# Side-chain substitutions in a minibinder against riboflavin kinase

A histidine, able both to pack and to hydrogen-bond, projects from a strand of the target, riboflavin kinase from Alphaproteobacteria. Against it lies the second helix of a 66-residue minibinder, which also reaches neighbouring loops and a partly hydrophobic target helix.

Target sequence: MTKLELPVRIRGVVAHGDKRGRGLGFPTANLISGMPVGLDYGVYASETVILGDMSKTYASVTSFGIRPTFDGADRRIETHILDFNEDIYDREIEVSLLAFLRPERRFASVKDLVAAMRGDIMATRSRTRS

Starting binder: MDEEIRELLEELEELVEEKLDEDEAEEFLEILKYFVSRFKSDEFEYSPVEVLLEMKEYFNEVVRRR

Here is the predicted structure of the unmutated complex.
Amino acid sequence: MTKLELPVRIRGVVAHGDKRGRGLGFPTANLISGMPVGLDYGVYASETVILGDMSKTYASVTSFGIRPTFDGADRRIETHILDFNEDIYDREIEVSLLAFLRPERRFASVKDLVAAMRGDIMATRSRTRS
Amino acid sequence: MDEEIRELLEELEELVEEKLDEDEAEEFLEILKYFVSRFKSDEFEYSPVEVLLEMKEYFNEVVRRR
Repeated sequence: MTKLELPVRIRGVVAHGDKRGRGLGFPTANLISGMPVGLDYGVYASETVILGDMSKTYASVTSFGIRPTFDGADRRIETHILDFNEDIYDREIEVSLLAFLRPERRFASVKDLVAAMRGDIMATRSRTRS
Repeated sequence: MDEEIRELLEELEELVEEKLDEDEAEEFLEILKYFVSRFKSDEFEYSPVEVLLEMKEYFNEVVRRR
């Protein structure tokens, strides 16, 4: 099977079970969605629209990850919406993956982690400006 | 547990807003939000508390360079 070409659109419902950042106004979006075929695992620059409020398009950083499990593999789509502080749990969103930024990796230090995250945000903002 | 994480996040947010200019604070707070969005990821070898404490040390290093 050949790889999917970007952009790739993914619709899903934001999972309700992640509570760690919720009380602090830091939204998290773990999508409950069918998994795309032919998409490379990694971190993407993306845009997100909240269904029911299509007037705004948000820049977002989306990771598509995989973990081996006892019975196979567990795939996840996690989206961080930039400049956004609203509670969207149980809302349906559409995420458009625009560009592949990097594979996911384990970092040797928090400094390296912060640098990678800064790079993700900068690249995403650059790709989502007109 | 999650209360300790919440307290550390609030402390970091306050320090960033107090010690950095508006543009630097906005950037670092977005990085912090992005990190929080990944708390459930099994890619972290360290507990969220350990990572947040190290982010605090990194923040202090950034401020010191000024």

All structures and outcomes described here are computed predictions, plausible but unverified by measurement. Each trial makes substitutions in the parent, the best binder so far, and is compared with it.

## Trial 1: E30→L/V36→I/S37→N

In binder helix 2, E30 hydrogen-bonds to target H80 and the D83 backbone, V36 rests on target F26, and S37 touches target T28 and H80. The variant is predicted to bind far worse. It has no reliable placement on the target, so contacts cannot explain the loss or single out a substitution.

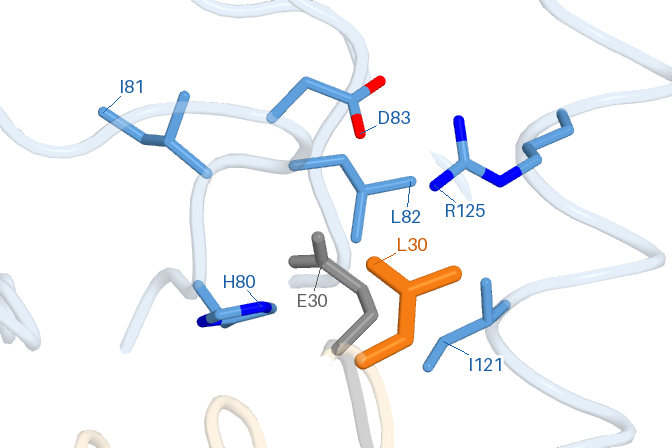
E30→L, overlaid on the parent's pose near target H80, L82 and D83, with the old side chain gray, the new one orange and target residues blue. The close-ups each come from a single predicted structure, whose polar contacts are dashed; a bond that most other predictions lack is treated as absent in the text.

## Trial 2: P48→Y

Binder P48, in helix 3, has no lasting contact with the target. For predicted binding, tyrosine here is neutral. The ring reaches target R20, but this loop contact apparently adds little, and the parent is kept.

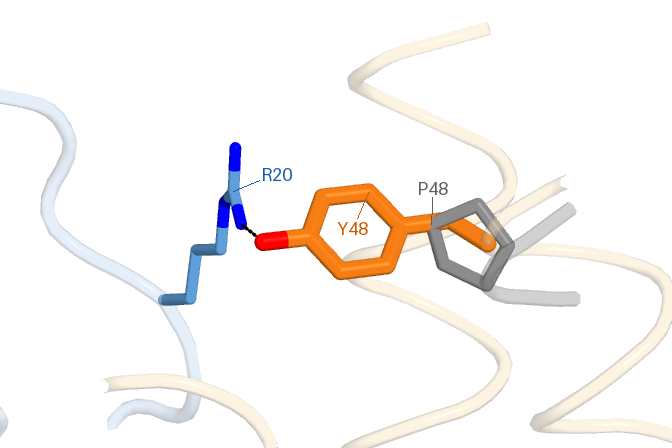
P48→Y beside target R20.

## Trial 3: I5→M

Binder I5, in helix 1, also lacks a steady partner. Introducing methionine gives no clear shift in modelled binding. M5 likewise stays free of the target, which probably explains the indifference, and isoleucine is retained.

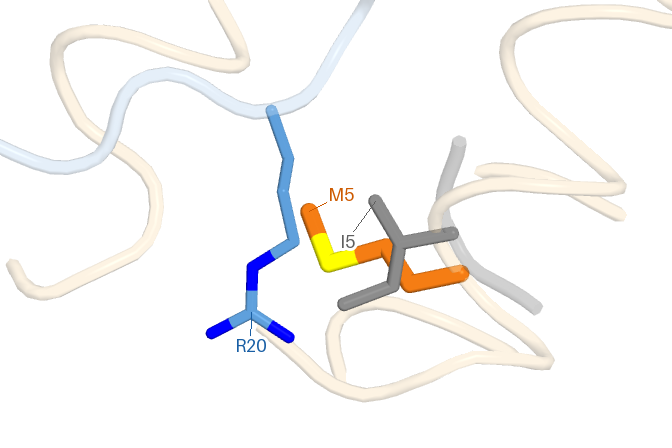
I5→M with target R20.

## Trial 4: E43→R

In the binder loop after helix 2, E43 forms a salt bridge with target R67 but lies near the like charge of target E104. With arginine, the modelled complex appears more stable than the parent.

The pose shifts, and R43 pairs with target E78 and E104, hydrogen-bonds to S63 and still lies against R67. Turning repulsion into attraction plausibly accounts for the gain. E43→R is carried forward.

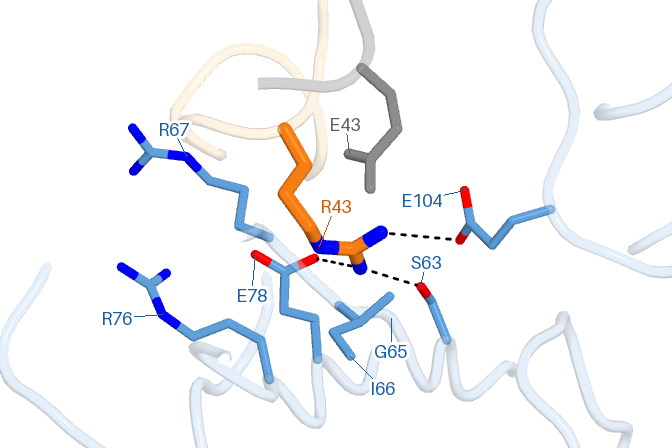
E43→R among target S63, R67, E78 and E104.

## Trial 5: I5→Q/Y34→M/D42→G

Binder Y34, in helix 2, nestles among target V61, H80, M117 and I121 and hydrogen-bonds to D120. Binder loop residue D42 pairs with target R67 and R76, while I5 has no steady contact. This variant is expected to bind far worse.

M34 keeps most of the packing but loses target D120, and neither G42 nor Q5 engages the target. The lost hydrogen bond or salt bridges could be responsible, but this trial cannot separate them.

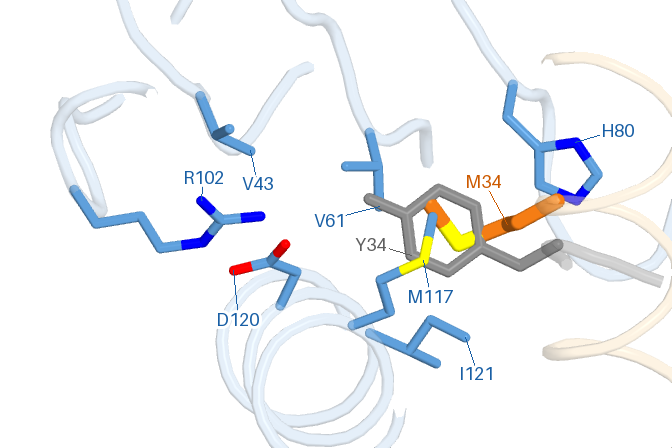
Y34→M among target V61, H80, M117, D120 and I121.

## Trial 6: R38→K

Binder R38, in helix 2, forms a salt bridge with target E78 and leans on M117. Lysine is neutral for computed binding. It preserves both contacts and adds a hydrogen bond to target S63, suggesting that either positive side chain serves. Arginine stays.

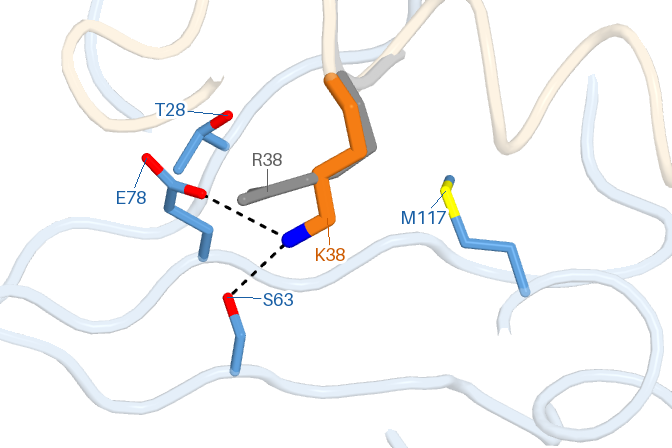
R38→K near target S63, E78 and M117.

## Trial 7: S41→H

Binder loop residue S41 hydrogen-bonds to target E78. Introducing histidine brings a decline in predicted binding. The ring touches E78 without that bond, while binder D42 loses target R76 and binder R43 loses target S63. The larger side chain probably disturbs this polar network.

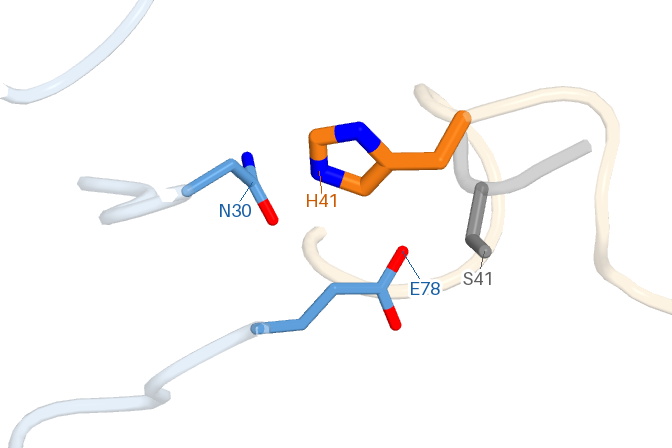
S41→H near target N30 and E78.

## Trial 8: E45→Q

In the same binder loop, E45 forms a salt bridge with target R106. Carrying glutamine, the modelled complex appears about as stable as the parent. A hydrogen bond to R106 replaces the bridge, seemingly an even exchange in this pose, and the parent stands.

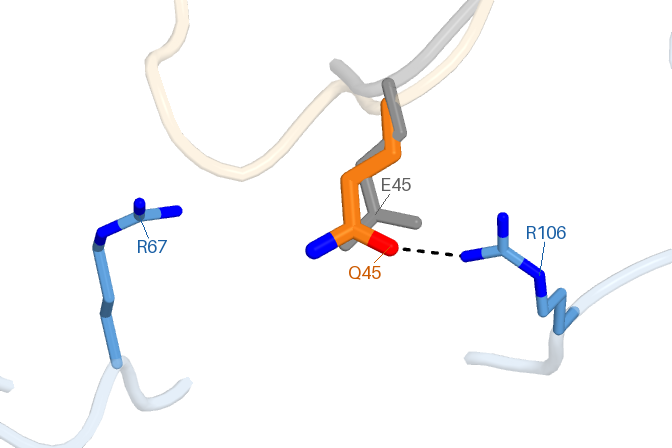
E45→Q near target R67 and R106.

## Trial 9: E26→R/K40→E/V51→G

In binder helix 2, E26 has no steady partner and K40 touches target D18 and P27. In helix 3, V51 rests on target V110. The variant is predicted to bind better.

The pose shifts, and E40 lies against target G17, hydrogen-bonds to Y89 and makes a backbone-to-backbone bond with D18. Binder R26 and G51 make no lasting contacts. A closer fit to the target's loops is a plausible cause, although no substitution is tested alone. All three are carried forward.

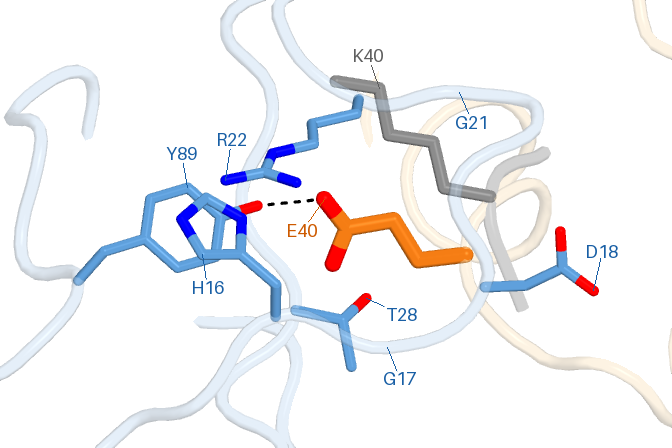
K40→E near target G17, D18 and Y89.

## Trial 10: S37→D

Binder S37 now sits against target T28, hydrogen-bonding through both side chain and backbone. Aspartate is strongly detrimental to predicted binding. D37 bonds to target H80 instead, and binder helix 1 loses its contacts with target L24 and F26. The close approach to T28 seems to suit a small, uncharged hydroxyl.

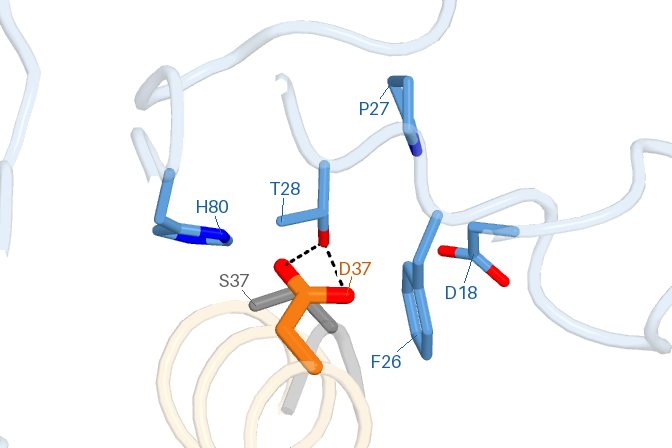
S37→D near target F26, T28 and H80.

## Trial 11: E45→Q

In the current parent, binder E45 only grazes target R106 and F107. Introducing glutamine yields an improvement in computed binding.

Q45 settles against both residues and hydrogen-bonds to the F107 backbone. An amide can donate a hydrogen bond where a carboxylate cannot, and there is now no salt bridge to surrender, which may explain the difference from trial 8. E45→Q joins the parent.

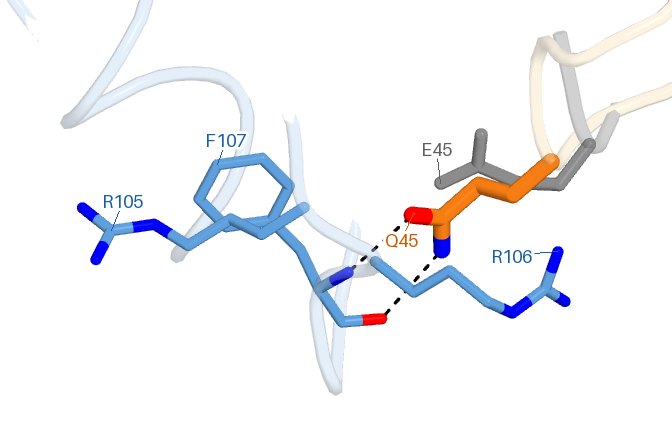
E45→Q beside target R105, R106 and F107.

## Trial 12: E30→D/K33→L/E54→K

Binder E30 bonds to target H80 and the D83 backbone. K33, also in helix 2, touches target F26 and bonds to N85, while E54 in helix 3 touches target V110. With these substitutions, the modelled complex appears about as stable as the parent.

Those hydrogen bonds disappear, but D30 pairs with target R125, L33 and K54 maintain the packing, and binder S37 gains a bond to target H80. Gains and losses may cancel, and the parent is retained.

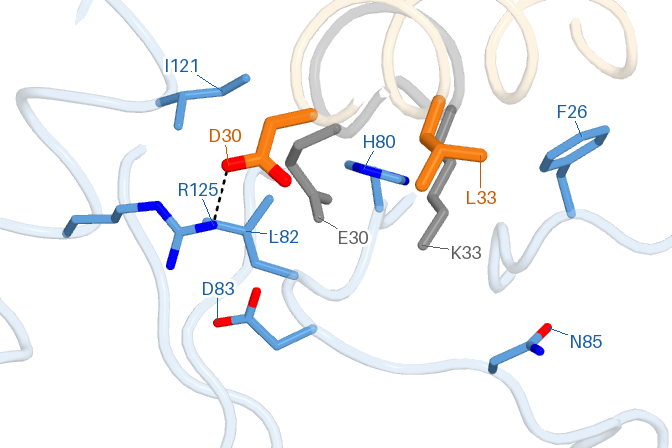
E30→D/K33→L near target F26, H80, D83, N85 and R125.

## Trial 13: Y46→E

Binder loop residue Y46 covers target V110 and L113, hydrogen-bonds to the V110 backbone, and bonds through its own backbone to target R20. The glutamate variant is expected to bind far worse. E46 holds no steady contact, the pose shifts, and binder E40 loses its bonds to target G17 and Y89. A carboxylate is probably a poor replacement for a ring on this hydrophobic patch.

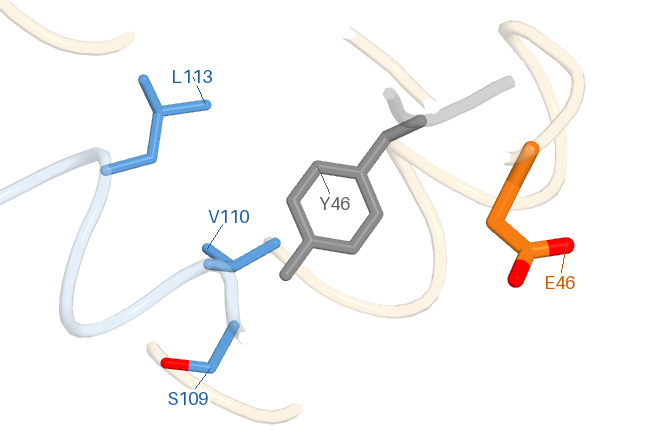
Y46→E near target S109, V110 and L113.

## Trial 14: I31→V/M55→L/Y58→E

All three positions face the target helix. Binder I31, in helix 2, touches target V114 and R118. In helix 3, M55 and Y58 both cover target V110 and V114, and Y58 also meets target K111. The combination is strongly detrimental to modelled binding.

V31 trades target V114 for I121, L55 keeps only V114, and E58 turns to a salt bridge with target R118. Thinner hydrophobic coverage is a likely cause, though the individual shares are unresolved.

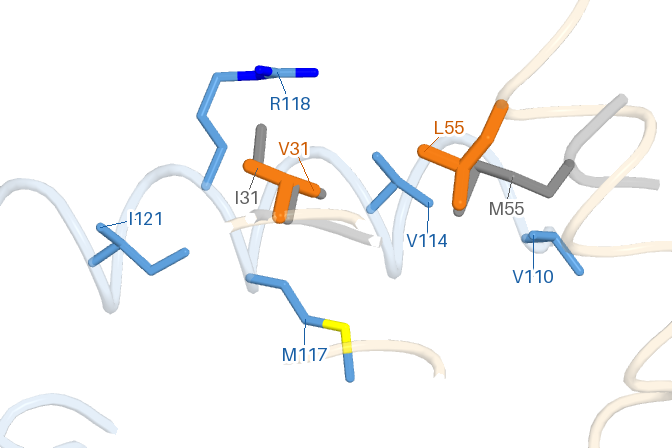
I31→V/M55→L facing target V110, V114, R118 and I121.

## Trial 15: Y58→E

Binder Y58, which spans target V110, K111 and V114, is now changed alone. Introducing glutamate produces a decline in predicted binding. E58 retains only K111, suggesting that the ring's contact with the valines matters. The loss is smaller than in trial 14, so the other substitutions there probably added to the damage.

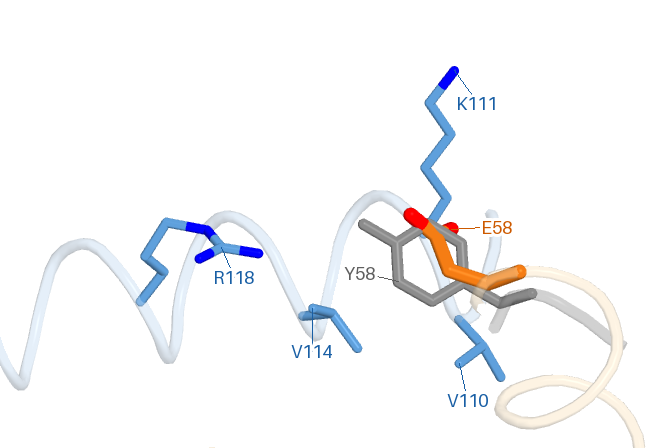
Y58→E near target V110, K111 and V114.

## Trial 16: Y34→M

Binder Y34 still lies among target V61, H80, M117 and I121, bonded to D120. Carrying methionine here, the modelled complex appears far less stable than the parent.

M34 keeps the other neighbours but loses D120, and the pose shifts. Hydrophobic bulk alone thus seems insufficient without the rigid ring and its hydroxyl. This substitution could also account for much of the loss in trial 5.

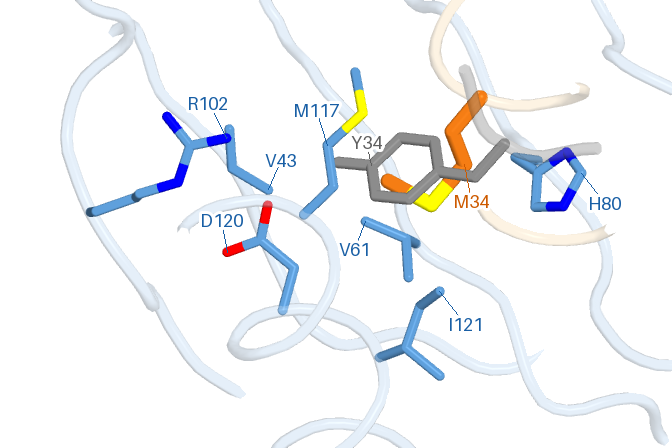
Y34→M with target V61, H80, M117, D120 and I121.

## Trial 17: I5→Q

In this parent, binder I5 rests on target L24. The glutamine variant is predicted to bind about equally well. Q5 merely brushes target G21 and L24, so the isoleucine contact probably contributes little. The parent is kept.

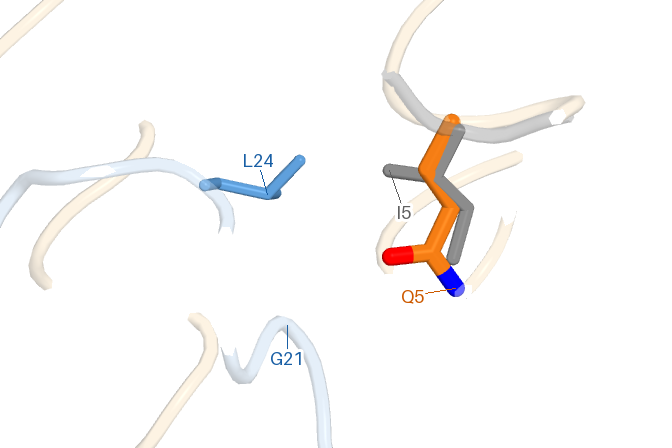
I5→Q near target G21 and L24.

## The E26→R/K40→E/E43→R/E45→Q/V51→G design

The best design comes from trial 11 and includes the substitutions of trials 4 and 9. It is predicted to bind far better than the starting binder, with a confidently modelled interface.

Final binder: MDEEIRELLEELEELVEEKLDEDEAREFLEILKYFVSRFESDRFQYSPVEGLLEMKEYFNEVVRRR

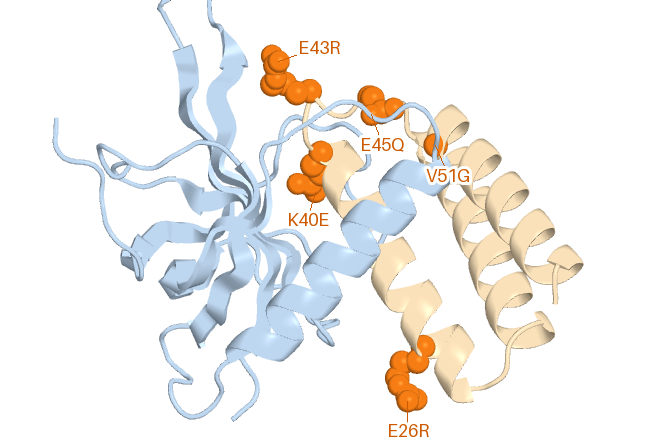
The final complex, with the target pale blue, the binder pale orange and side chains that differ from the start as orange spheres.

The predictions favor tyrosines against the target helix: binder Y34 where it can both pack and bond to target D120, and binder Y46 and Y58 over the patch formed by target V110, L113 and V114. Hydrophobic binder I31 and M55 add coverage, although neither is tested alone.

At the polar part of the site, they favor small serines at binder positions 37 and 41, a positive side chain at 38 near target E78 and, in the later pose, glutamine at 45 beside the target F107 backbone. Binder E40 fits the target's loops, but its benefit is seen only in combination. Arginine at binder position 43 improves predicted binding when introduced near target E78 and E104, yet has no steady contact in the final model.

Binder positions 5 and 48 tolerate the substitutions tried, as do 30, 33 and 54 when changed together in trial 12. The predictions disfavor glutamate in place of the tyrosines on the hydrophobic patch, methionine at 34, and larger or charged replacements for the closely fitted serines.